User: The target is a glycosyltransferase from Desulfobaculum bizertense.

Target sequence: MGTDACEILFFVKLPLAGKVKTRLARDLGAGRAAKLYEAFAEDQLATLTSTGIPVRVCCVPMGTLADYEMWLGNQYSFEWQLGFDLGARMLAAFDGAFRRGRKRVVLTGSDAPMMQRETVLEAFDALQHRDAVFSPSPDGGYSLAGYRASGLVRDVFLEMPWSTSGVFEETCRRLNEHDASYAVLQETPDVDTLQELGRLVQSAVFGNSPMTSRDNAPRSFSLLEHWGF

Starting minibinder: VRERERERLRARLLGGLPVDEKTLKELKKEFKEVVDELKKEGAFDPSNMNPEQFELYQEALDLDELIMDVEDEIARQ

Model: None of these binders has been made or tested, so all structures and binding effects are computed predictions.

User: What does F31H+F44Y do to the starting binder?

Model: It is predicted to boost binding. Both old phenylalanines rest against target F84. In the binder's loop, Y44 keeps that contact, while H31 in helix 2 hydrogen-bonds to the F84 backbone, which a phenylalanine side chain cannot do. Binder D64 also gains a backbone partner in target L86. The added polar bonds may explain the gain, though neither change is isolated. This mutant becomes the template.

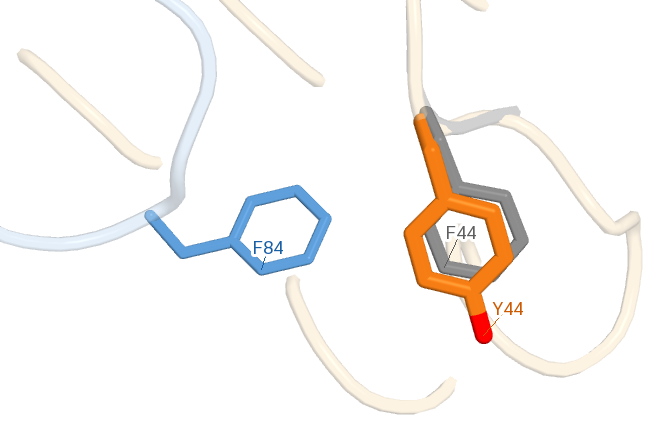
F44Y beside target F84, with the old side chain gray, the new one orange and target residues blue. Here and below, any dashes link polar atoms that lie close in one sampled model; the discussion ignores those that don't recur across predictions.

User: And D72G+A75E, in helix 3?

Model: Predicted affinity increases. G72 gives up a salt bridge to target R23. But where A75 had no lasting contact, E75 reaches target T164 and S165, hydrogen-bonding to the serine's side chain and backbone. That anchor probably outweighs the lost bridge. Both changes join the template.

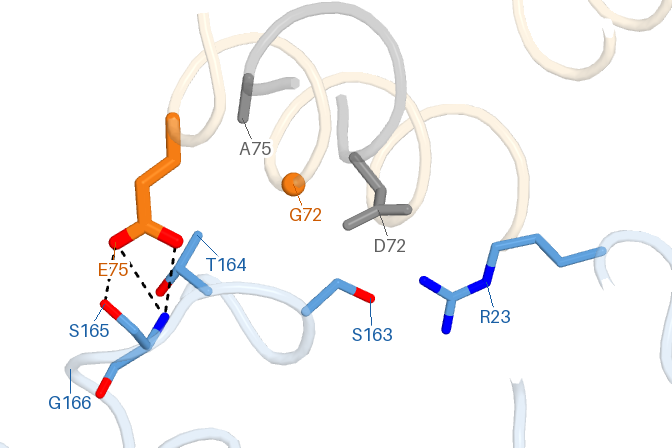
A75E and D72G with target R23 and S163 to G166.

User: How does P46F+E65Y+M68V fare?

Model: It is predicted to be strongly deleterious. In the loop, F46 leaves the proline's partners, target P61 and W80, for G83 and F84, while binder H31 and Y44 lose hold of F84. In helix 3, Y65 cannot keep the salt bridge to target K13, and the shorter V68 no longer reaches target L86 or W162. Any of these could contribute. The template stays.

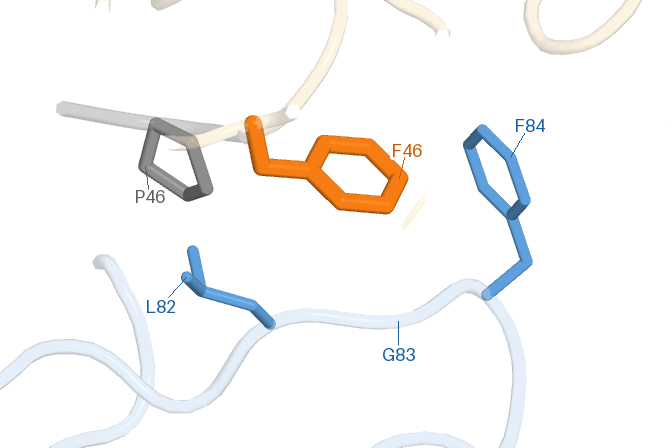
P46F with target L82, G83 and F84, the old binder overlaid on the new pose.

User: What about E26K+F54L+D64Q?

Model: Predicted affinity falls sharply, so the template is unchanged. Position 26 in helix 2 is away from the target either way. In helix 3, L54 loses the phenylalanine's contacts with target P61, M62 and W80. Uncharged Q64 still lies against target D85, but lacks the aspartate's salt bridge to R89 and hydrogen bond to the L86 backbone. Both helix 3 changes are plausible causes.

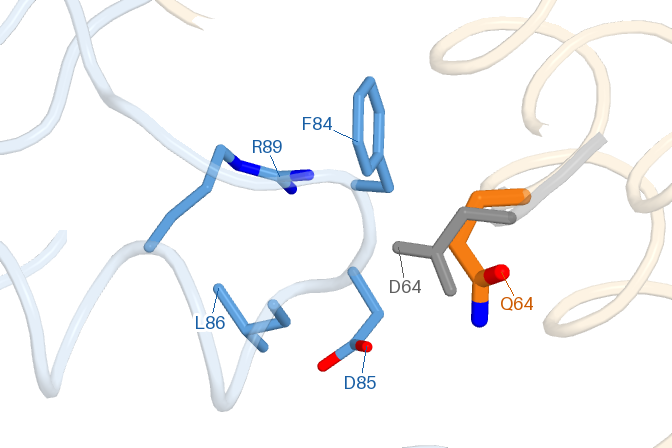
D64Q with target F84, D85, L86 and R89.

User: What happens with G15V+E75I?

Model: The pair is predicted to diminish binding and is dropped. Position 15 in helix 1 only grazes target R26, as glycine or valine. I75 still meets target T164, but its hydrocarbon side chain cannot hydrogen-bond to S165, which is the likelier cost.

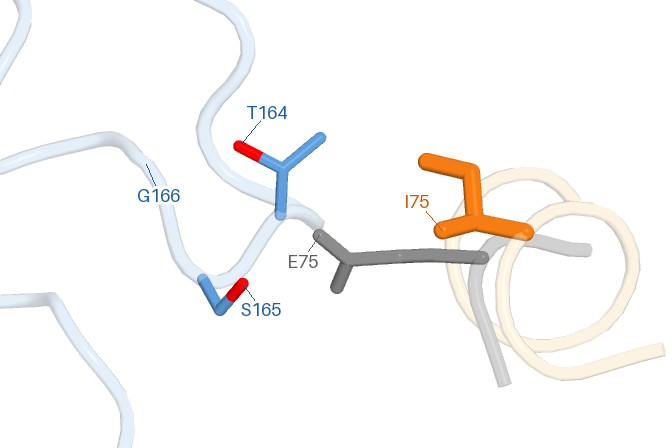
E75I with target T164, S165 and G166.

User: And R10W+D69M?

Model: This mutant is predicted to be neutral. W10 in helix 1 brushes target T22, where the arginine had no stable partner. In helix 3, M69 lies against target R23, whereas the aspartate skimmed S163. These contacts seem to add little, and the template stands.

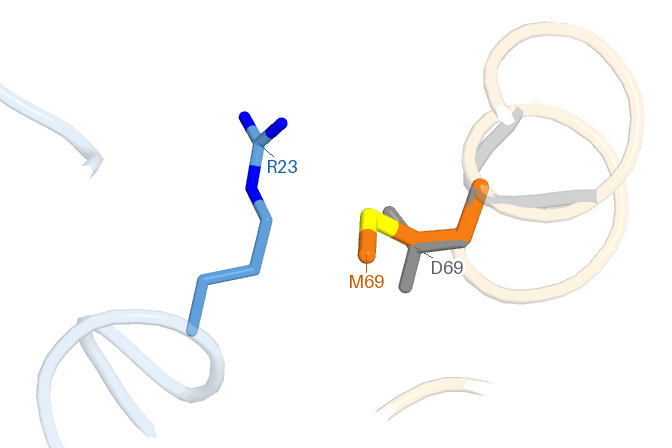
D69M beside target R23.

User: What does D64P+E71R do in helix 3?

Model: Predicted binding is much weaker, and neither change is kept. P64 loses the aspartate's hold on target D85, L86 and R89, and proline can also distort a helix. R71 only skims target S163, where the glutamate rested on P161. Binder H31 also lets go of target F84, suggesting a wider disturbance.

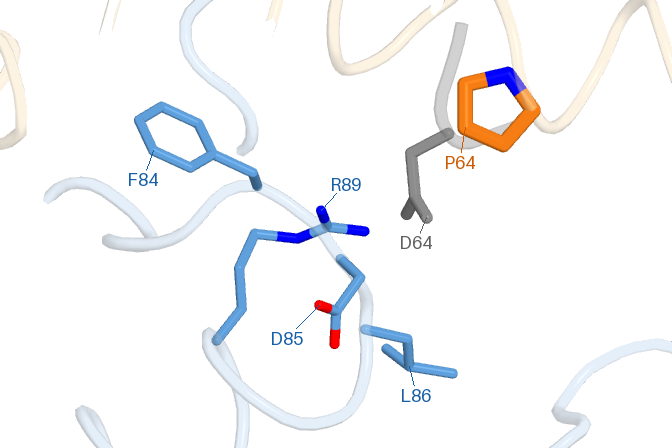
D64P with target F84, D85, L86 and R89.

User: How about H31Y+D64M?

Model: It is predicted to diminish binding greatly. Y31 preserves the histidine's packing and backbone hydrogen bond with target F84. M64, however, hardly reaches target D85 and loses L86 and R89. Every replacement of D64 so far comes with a large predicted loss, which points to the aspartate, although other changes always accompany it. The template stays.

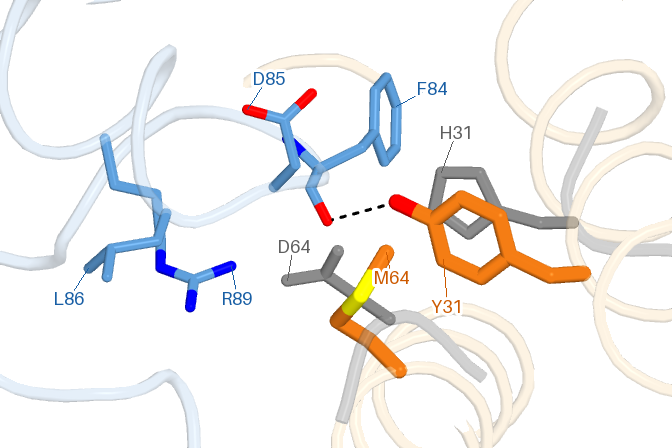
D64M and H31Y with target F84, D85, L86 and R89.

User: What is the effect of L14E+E65D?

Model: Predicted affinity is essentially unchanged. In helix 1, E14 lies along target R26, giving up the leucine's contact with T22 and its backbone hydrogen bond to R26. In helix 3, D65 keeps the salt bridge to target K13 despite being shorter. Neither change is adopted.

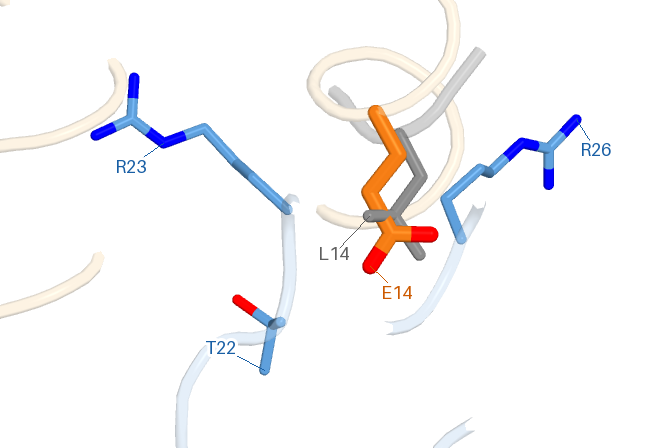
L14E with target T22, R23 and R26.

User: And L14I+E30S+E71R?

Model: This combination is predicted to be beneficial. I14 nestles against target T22 and R26, while position 30 in helix 2 remains off the interface. R71 keeps the glutamate's contact with target P161, adds T164 and hydrogen-bonds to the W162 backbone. Its long hydrogen-bond donor seems to suit this loop, a fit that P64 may have prevented earlier. The credit cannot be divided, and all three changes enter the template.

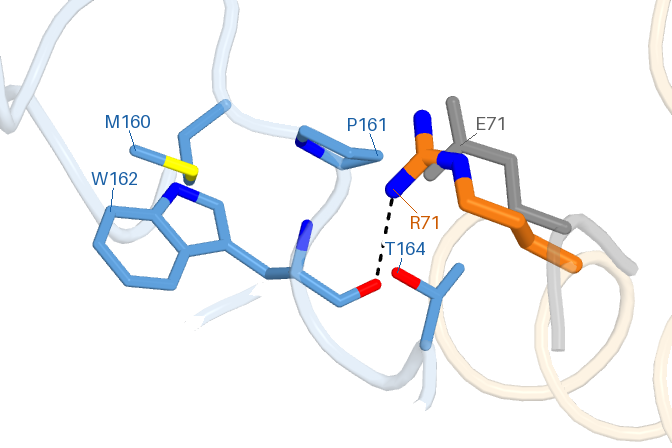
E71R with target M160, P161, W162 and T164.

User: What about R10L+L13V+P46T?

Model: Predicted affinity decreases, so the template holds. In helix 1, L10 loses only glancing contacts with target G18 and T22, and V13 retains the backbone hydrogen bond to R26. In the loop, T46 keeps target W80 but loses P61 and L82. As with F46, the replacement appears to fit this patch less well than proline's compact ring.

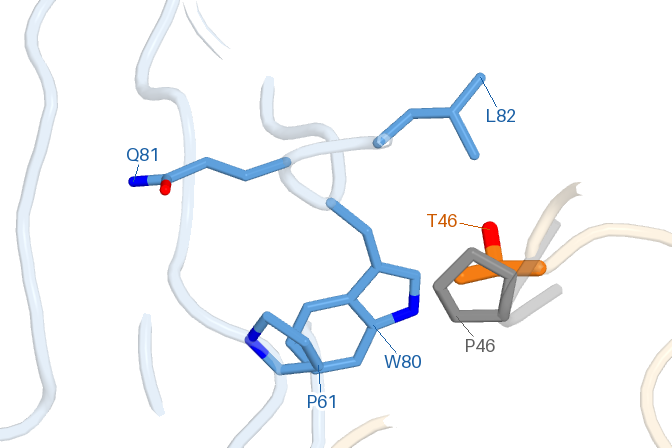
P46T with target P61, W80, Q81 and L82.

User: How does Y44W+R71H compare?

Model: It is predicted to be deleterious and is set aside. W44 rests on target F84 just as the tyrosine does. H71 still meets target P161 and T164 but lacks the hydrogen bond to the W162 backbone. Histidine may be too short, though a cost from the bulkier tryptophan remains possible.

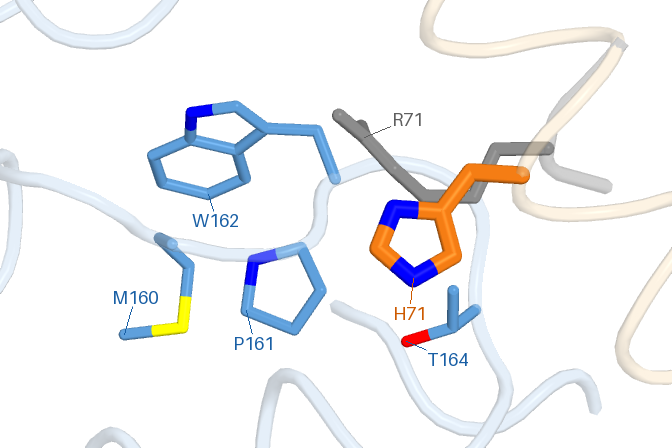
R71H with target M160, P161, W162 and T164.

User: What does S47Y+Q58V do?

Model: The predicted effect is neutral. In the loop, S47 only grazes target W80, whereas Y47 lies against L65 and W80 and hydrogen-bonds to the W80 backbone. In helix 3, V58 replaces a hydrogen bond to the target P61 backbone with nonpolar contact. Gains and losses may cancel, and the template remains.

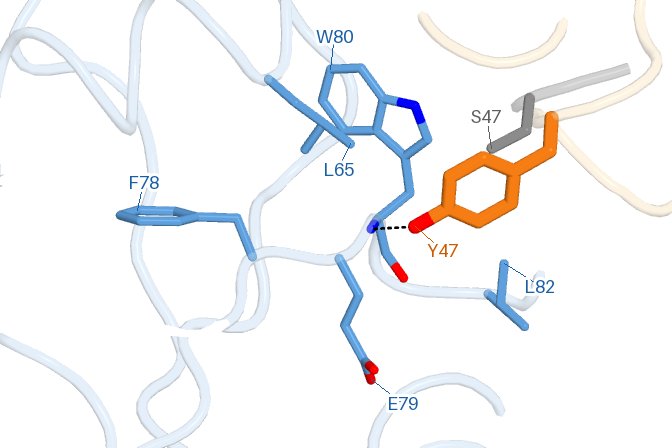
S47Y with target L65, F78, E79, W80 and L82.

User: And V1M+N48D+E65D?

Model: Predicted binding barely moves, so these are not carried forward. Position 1, at the tip of the chain, and loop position 48 have no settled target contact before or after. D65 again pairs with target K13, suggesting that either acid serves.

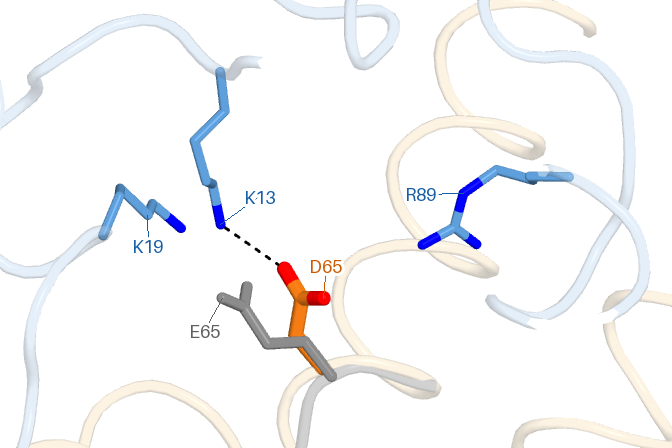
E65D with target K13, K19 and R89.

User: What happens with F54S+E75S+R76Q, all in helix 3?

Model: The mutant is predicted to diminish binding. S54 loses the ring's contact with target P61 and W80, and S75 seems too short to hydrogen-bond to S165. Q76 removes a positive charge near target R23 but also most of the contact with it. Any relief from repulsion apparently fails to offset the losses. The template stays.

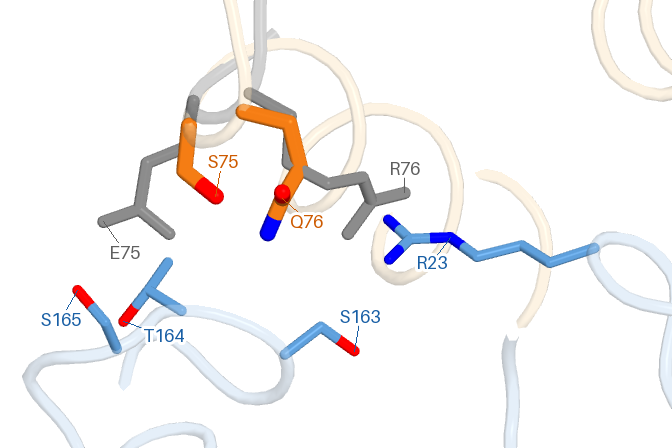
E75S and R76Q with target R23, S163, T164 and S165.

User: How does S47W+Y57S fare?

Model: Predicted affinity drops steeply, and the template is retained. W47 makes fuller contact with target W80 than the serine does. But Y57 in helix 3 lies against target P61, G83 and F84 and hydrogen-bonds to the Q81 and G83 backbones, and S57 does none of this. Since the aromatic Y47 appears tolerated, losing Y57 is the likelier cause.

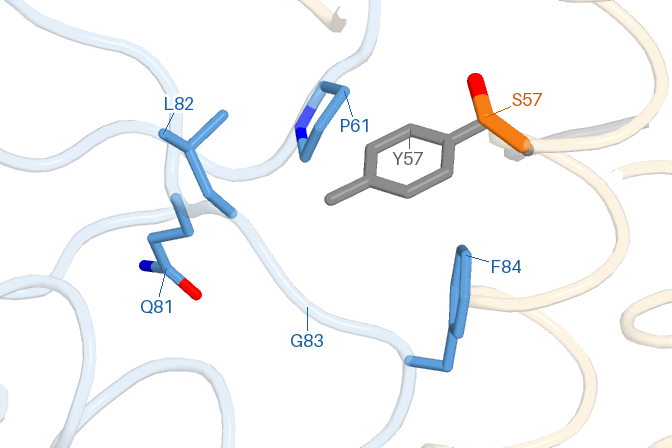
Y57S with target P61, Q81, L82, G83 and F84.

User: Which design is best overall?

Model: The template carrying L14I+E30S+F31H+F44Y+E71R+D72G+A75E is predicted to bind far better than the starting binder, and its modelled interface is confident.

Final sequence: VRERERERLRARLIGGLPVDEKTLKELKKSHKEVVDELKKEGAYDPSNMNPEQFELYQEALDLDELIMDVRGEIERQ

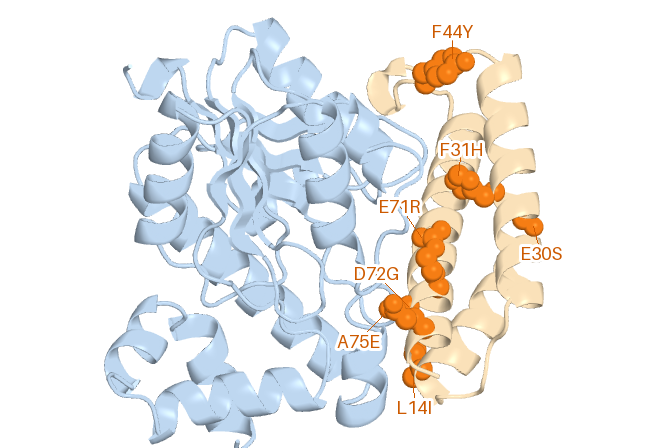
The final complex, with the target pale blue, the binder pale orange and side chains that differ from the start as orange spheres.

User: What does this target want from a binder?

Model: The predictions favor nonpolar contact around target P61, W80 and F84, supported by hydrogen bonds to exposed backbone. Binder H31, V35, L38, K39, Y44 and L61 surround F84. Proline at 46 and phenylalanine at 54 cover P61 and W80, while tyrosine at 57 supplies both a ring and backbone hydrogen bonds.

Further along helix 3, they favor aspartate at 64 for target L86 and R89, either acid at 65 for K13, and methionine at 68 for L86 and W162. Arginine at 71 and glutamate at 75 have the reach to bond with the target's P161 to S165 loop.

Although every mutant combines changes, the predictions argue against replacing P46 or D64, shrinking F54 or Y57, and putting short or nonpolar side chains at 75. Extra bulk at the edges, at 10, 47 or 69, brings no evident predicted gain.